The binder covers a surface of the antitoxin HicB from Oerskovia that has two parts: a stretch of strands with exposed aromatic side chains, and a neighboring helix that runs into an acidic loop. The starting design is a 66-residue minibinder that lays two helices across this surface.

Target sequence: MSSTTYQAQVRRDGRWWFVYVPELDTAGQARTLSEARDVAQEVIGLYLDIEPETVSVELEIELPEAARELWTVAAEREAEARAAVAAAAAMRREAIRKMTHDGISQADSARALGISQQRVSQLIHS

Starting binder: PPNFTPEDLEMLRIRLKLIRVLSAALAASIRRGDLSPRAERRRRRFVRVIGRSEGAVLRIYIRAMQ

Predicted starting complex, target first:
Amino acid sequence: MSSTTYQAQVRRDGRWWFVYVPELDTAGQARTLSEARDVAQEVIGLYLDIEPETVSVELEIELPEAARELWTVAAEREAEARAAVAAAAAMRREAIRKMTHDGISQADSARALGISQQRVSQLIHS
Amino acid sequence: PPNFTPEDLEMLRIRLKLIRVLSAALAASIRRGDLSPRAERRRRRFVRVIGRSEGAVLRIYIRAMQ
Repeated sequence: MSSTTYQAQVRRDGRWWFVYVPELDTAGQARTLSEARDVAQEVIGLYLDIEPETVSVELEIELPEAARELWTVAAEREAEARAAVAAAAAMRREAIRKMTHDGISQADSARALGISQQRVSQLIHS
Repeated sequence: PPNFTPEDLEMLRIRLKLIRVLSAALAASIRRGDLSPRAERRRRRFVRVIGRSEGAVLRIYIRAMQ
């Protein structure tokens, strides 16, 4: 008999965390988020008439709307910054390739660009 | 009339169902009369979860009446 992993949706409800198991339409509440897994196991075990510790649960924690929006925007801004850094690195690689095509050594390219020769080599081979 | 949000109504649905279902299960467990330590632990869990759900219902009602 295979073990089923239940999904538990956890969201803030006043000073409590509401713990809802949609697969069984059952719920509990936790004082702290660290207790949420135990609460989910308790209510599932009670519903299925099995020992709570035998229940496998995966938590899905829902952030408050305002915090979720800020966290999402922050992640998007970070992704944009990473993309900009990658684009700059690509432009630097192309610049070095053009210098090489013109017969400029890696050593001279490093001196002209104000970076180490090791960095020039890394950019060429990336 | 109380100012229930849609979220309040869904939580009330879940909590009231849980109270009804677990109260019926608790009553059945009491009628069976099993006095084993496992059965007693299970009855205590029923009581605890029912009570917490009743408290949550009360909190929703009090907030909605303000």

All structures and binding effects here are computed predictions, and experiments might show something different.

## Variant 1

The binder mutations are M to F at position 11, R to L at position 42 and R to K at position 45. M11 rests on target D13 and F18, R42 pairs with target D49, and R45 pairs with target E51 while touching L46 and P52. The combination is computed to be strongly unfavorable. No reliable complex emerges, so lost charge pairing and extra bulk at position 11 are only candidate explanations.

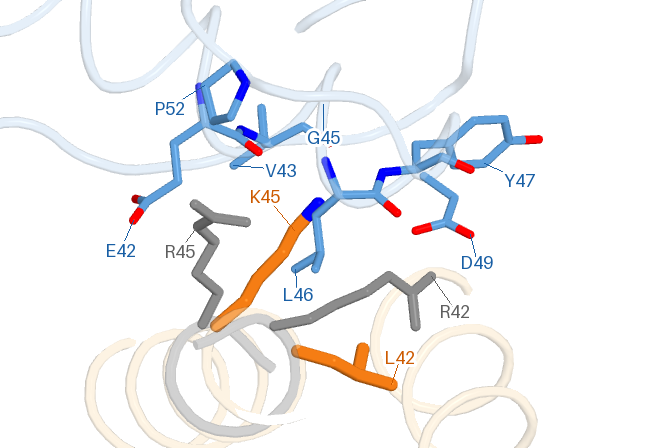
R to K at position 45 and R to L at position 42, overlaid on the earlier pose, with old side chains gray, new ones orange and target residues, including L46, D49 and P52, blue. Throughout, dashed lines are the polar contacts of just the one model drawn; the text goes by what most predictions agree on, which may be fewer bonds.

## Variant 2

Next come I to L at position 14, R to Q at position 15 and R to P at position 42. I14 touches target F18 and Y20, R15 touches target F18 and hydrogen-bonds to Q29, and R42 pairs with target D49. This set is computed to be very unfavorable, and the binder cannot be placed with confidence. Proline may disrupt the second helix, though its effect is not isolated.

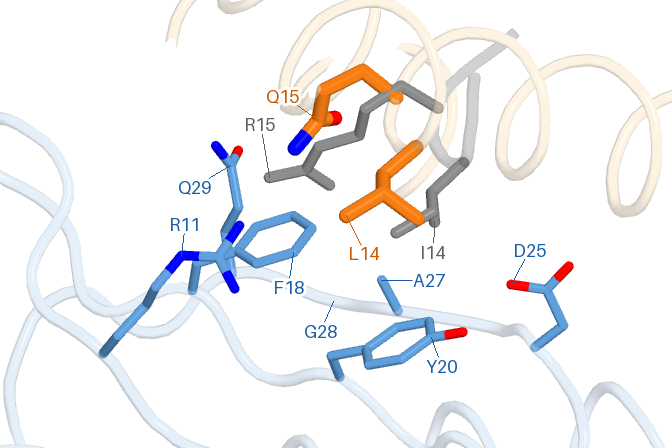
I to L at position 14 and R to Q at position 15, near target F18, Y20 and Q29.

## Variant 3

This variant combines M to T at position 11, which contacts target D13 and F18, with R to T at position 52, which contacts target Q29. It is computed to be highly unfavorable, with no dependable binding geometry. Threonine is short and a poor helix former, which could matter at either site.

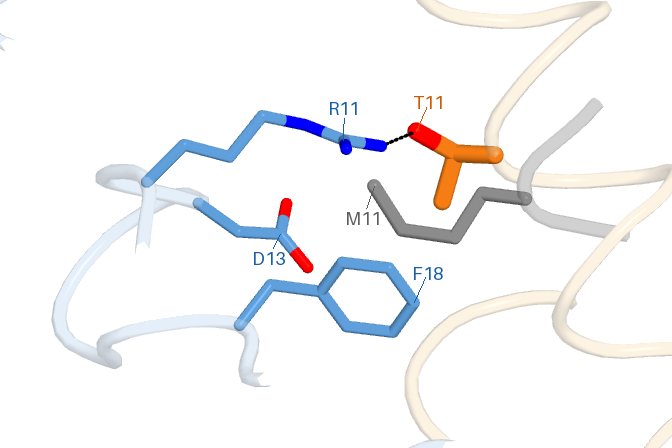
M to T at position 11, beside target R11, D13 and F18.

## Variant 4

The mutations are R to Y at position 38, R to S at position 52 and L to E at position 58. R38 forms salt bridges with target D49 and E51, R52 leans on target Q29, and L58 has no persistent contact. Together they are computed to be favorable, and all are carried forward.

Y38 hydrogen-bonds to target D49, including its backbone, and lies against E51. S52 still touches target Q29, and E58 stays off the interface. Elsewhere, binder R63 gains a salt bridge with target D13 and binder R15 reaches target G28, while I14 leaves target F18. The gain may reflect this broader resettling.

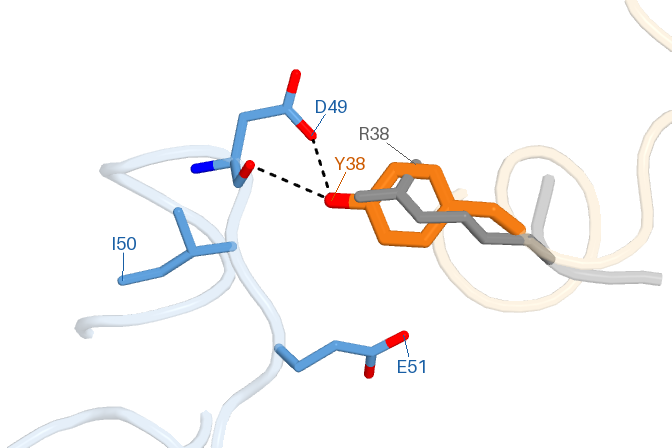
R to Y at position 38, with target D49, I50 and E51.

## Variant 5

Here the binder takes R to H at position 13, Y to I at position 38 and R to F at position 48. R13 and R48 pair with target D25 and E42 respectively, and Y38 sits on the target's acidic loop. The result is computed to be strongly unfavorable. The placement is uncertain, but removing positive charges that face acidic residues is a plausible cause.

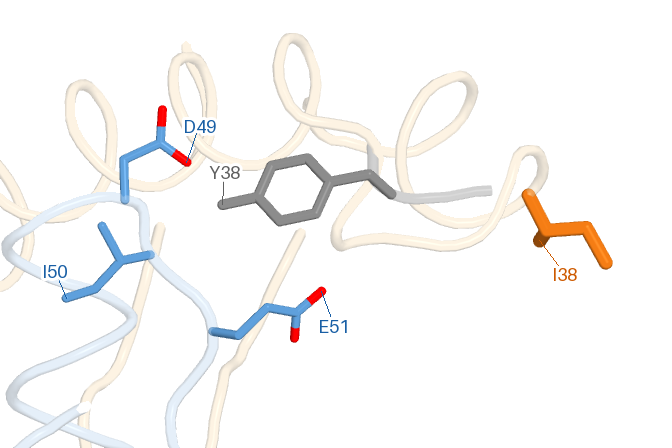
Y to I at position 38, overlaid on the earlier pose beside target D49, I50 and E51.

## Variant 6

A to E at position 28 and E to V at position 40 both change residues with no lasting target contact. The pair is computed to be favorable and joins the best design so far. Neither new residue engages the target, and although binder Y38 gains packing against target D49, the contacts do not really explain the improvement.

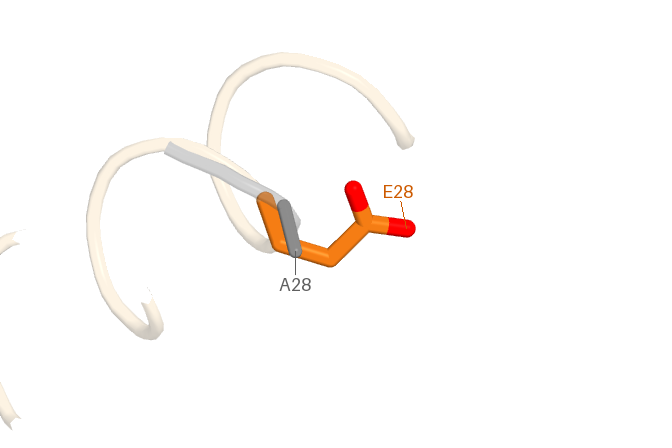
A to E at position 28, with no target residue close enough to draw.

## Variant 7

R to Q at position 48 comes with R to H at position 59. R48 pairs with target E42, while R59 lies on target W16 and hydrogen-bonds to Q29. Their joint replacement is computed to be very unfavorable and yields no trustworthy complex. The shorter, largely neutral side chains probably cannot reproduce arginine's reach and charge.

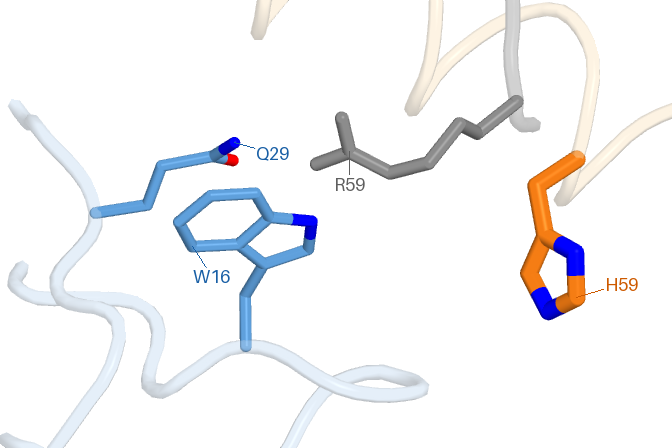
R to H at position 59, near target W16 and Q29.

## Variant 8

The only mutation is R to K at position 15. In the best design so far, this arginine lies on target G28 and hydrogen-bonds to its backbone and to Q29. Lysine is computed to be unfavorable. It touches target F18 but loses those hydrogen bonds, suggesting that positive charge alone is not what this site rewards.

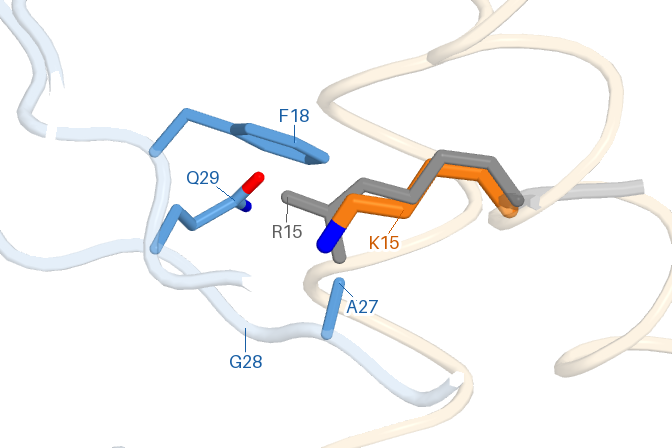
R to K at position 15, with target F18, A27, G28 and Q29.

## Variant 9

This one carries R to I at position 13, L to I at position 22 and S to V at position 52. The old residues contact target D25, L46 and Q29 respectively, the first through a salt bridge. The effect is computed to be highly unfavorable, leaving the binding mode unresolved. Lost charge could contribute, as could putting several beta-branched residues into helices.

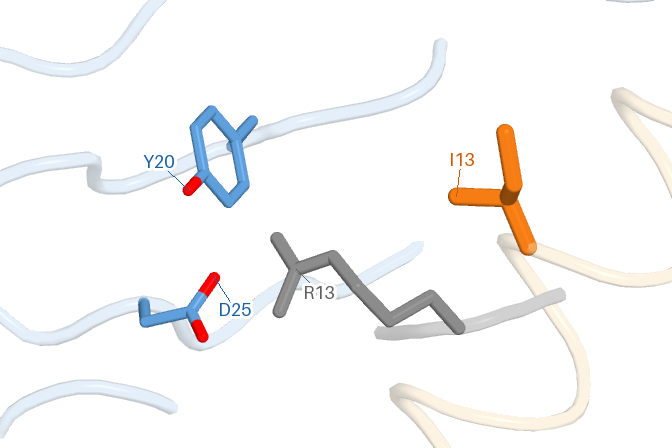
R to I at position 13, near target Y20 and D25.

## Variant 10

R to F at position 15 replaces the arginine that hydrogen-bonds to target G28 and Q29. This mutation is computed to be favorable and is kept. F15 nestles against target F18, A27 and G28, and binder I14 takes over from L18 in touching target T26.

The small target residues A27 and G28 likely leave a flat patch that a ring covers better than arginine or lysine. The gain comes despite binder D8 and E10 now sitting near like charges, target D13 and D25 respectively.

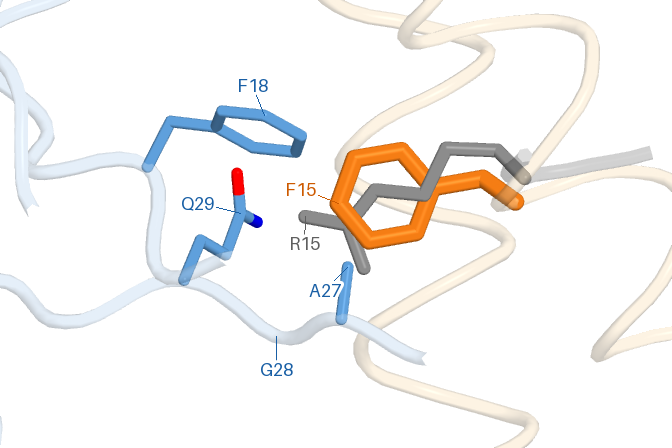
R to F at position 15, with target F18, A27, G28 and Q29.

## Variant 11

The mutations are L to Q at position 22 and R to E at position 42. Both old residues touch target L46, and R42 also hydrogen-bonds to its backbone and pairs with target D49. This variant is computed to be unfavorable. Q22 only grazes target L46, binder E42 sits near target D49, and binder R45 loses its salt bridge with target E51. Charge repulsion and poorer hydrophobic packing may both contribute.

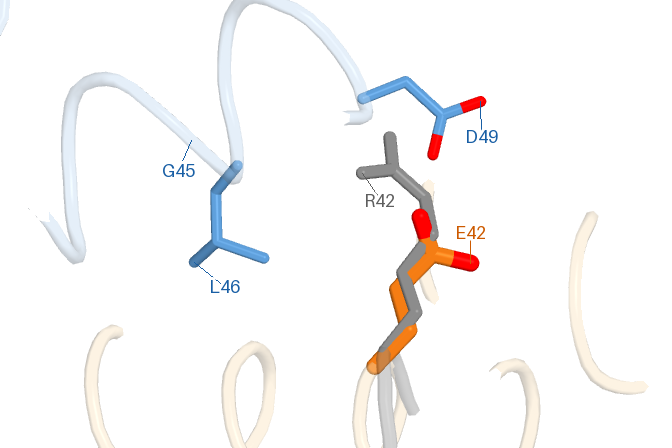
R to E at position 42, near target G45, L46 and D49.

## Variant 12

Y to V at position 38 accompanies R to E at position 59. Y38 now spans target D49, I50 and E51, and R59 pairs with target D13 while contacting W16 and Q29. The change is computed to be strongly unfavorable. V38 loses hold of the loop, and E59 makes only a hydrogen bond to target W16. Both ends of the interface appear to suffer.

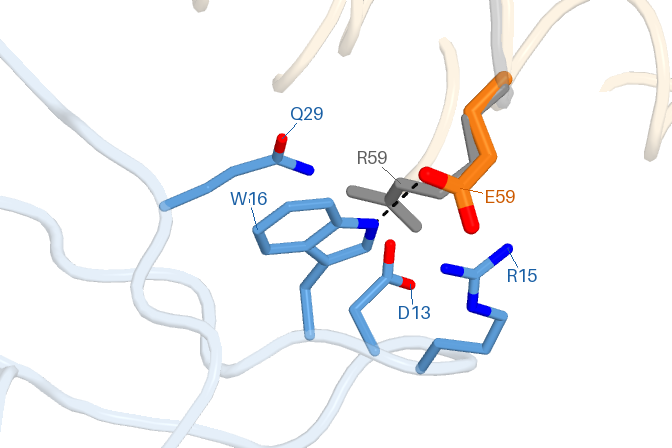
R to E at position 59, with target D13, W16 and Q29.

## Variant 13

L to D at position 35 alters a binder loop residue with no stable contact, and Y to R at position 38 replaces the tyrosine on the target's acidic loop. The outcome is computed to be about neutral, so neither is kept. D35 stays off the target, and R38 pairs with target D49 and hydrogen-bonds to its backbone, while binder R45 loses its pairing with target E51. Arginine seems a workable alternative to tyrosine, at least alongside D35.

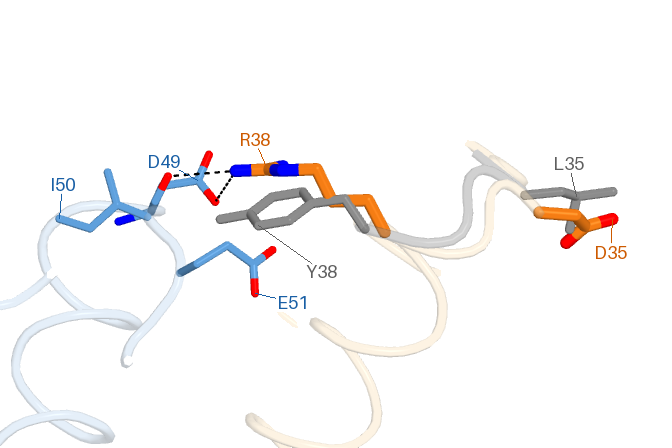
Y to R at position 38 and L to D at position 35, with target D49, I50 and E51.

## Variant 14

The binder receives R to N at position 41, R to L at position 59 and R to Q at position 63. R41 pairs with target E51, both R59 and R63 pair with target D13, and R59 also contacts target W16 and Q29. Losing these arginines is computed to be very unfavorable. No convincing complex forms, plausibly because so much complementary charge is gone.

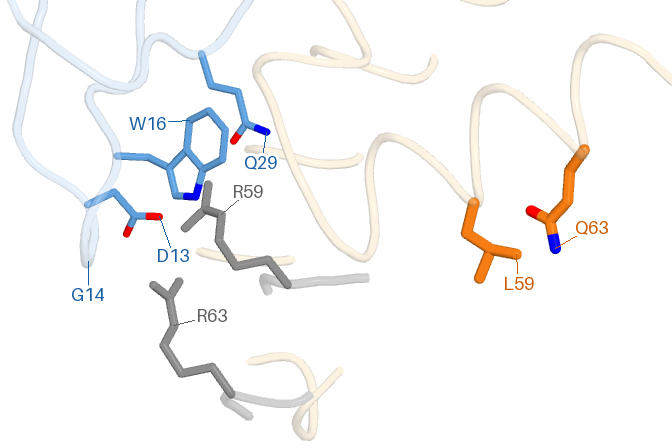
R to L at position 59 and R to Q at position 63, overlaid on the earlier pose near target D13, W16 and Q29.

## Variant 15

M to F at position 11 now appears alone, replacing the methionine on target D13 and F18. It is computed to be highly unfavorable. F11 touches target R11, F18 and Y20, and binder A56 and I60 also reach F18. At the other end, however, Y38 loses its hydrogen bond to the backbone of target I50, and R45 its salt bridge with target E51. The rigid ring may shift the whole binder, and could also account for much of the loss in variant 1.

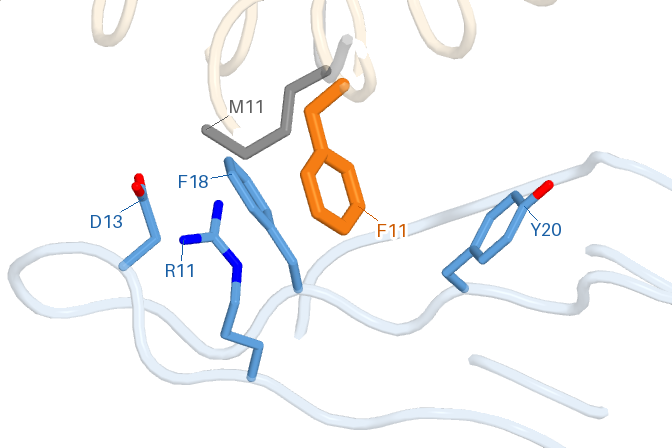
M to F at position 11, among target R11, D13, F18 and Y20.

## Variant 16

The mutations are R to I at position 13, K to L at position 17 and R to E at position 59. R13 and K17 pair with target D25, and R59 engages target D13, W16 and Q29. This combination is computed to be strongly unfavorable, with no reliable placement. It probably deprives target D25 of its partners while bringing a negative charge toward target D13.

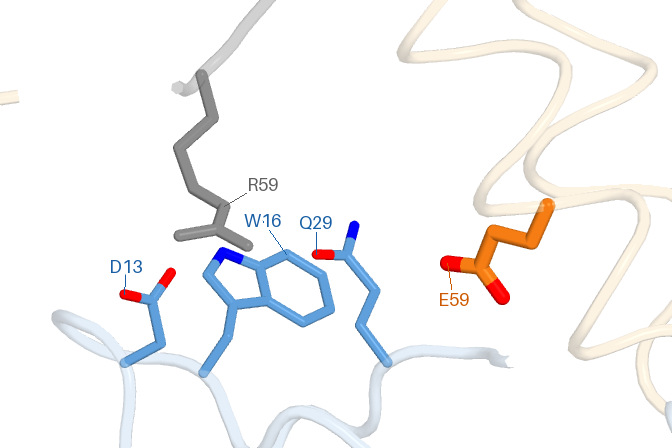
R to E at position 59, overlaid on the earlier pose beside target D13, W16 and Q29.

## What the predictions favor

The overall best is variant 10, computed to be far more favorable than the start. It carries F15, E28, Y38, V40, S52 and E58.

Final binder: PPNFTPEDLEMLRIFLKLIRVLSAALAESIRRGDLSPYAVRRRRRFVRVIGSSEGAVERIYIRAMQ

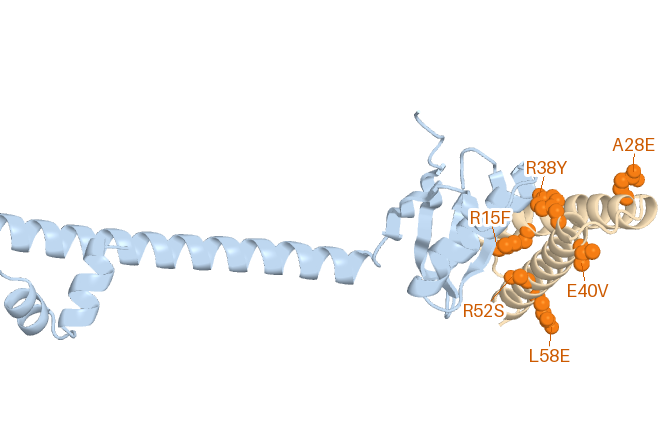
The final complex, with the target pale blue, the binder pale orange and side chains that differ from the start as orange spheres.

The predictions favor a hydrophobic center bordered by positive charge. On the target's strands, that means flexible methionine at binder position 11 and a phenyl ring at position 15, the choices best supported by single mutations, with I14 and L18 alongside. Binder L22, F46 and V49 cover target L46.

Around that center, binder R13 and K17 meet target D25, R59 and R63 meet target D13, R48 meets target E42, and R41, R42 and R45 meet target D49 and E51. Position 38 appears to suit a long hydrogen-bonding side chain, either tyrosine or arginine. Evidence for this border comes from combined mutations, so the pattern is firmer than any one residue's role.

The predictions argue against phenylalanine at position 11, lysine at position 15, and combinations that strip the basic border or put acidic residues at binder positions 42 and 59.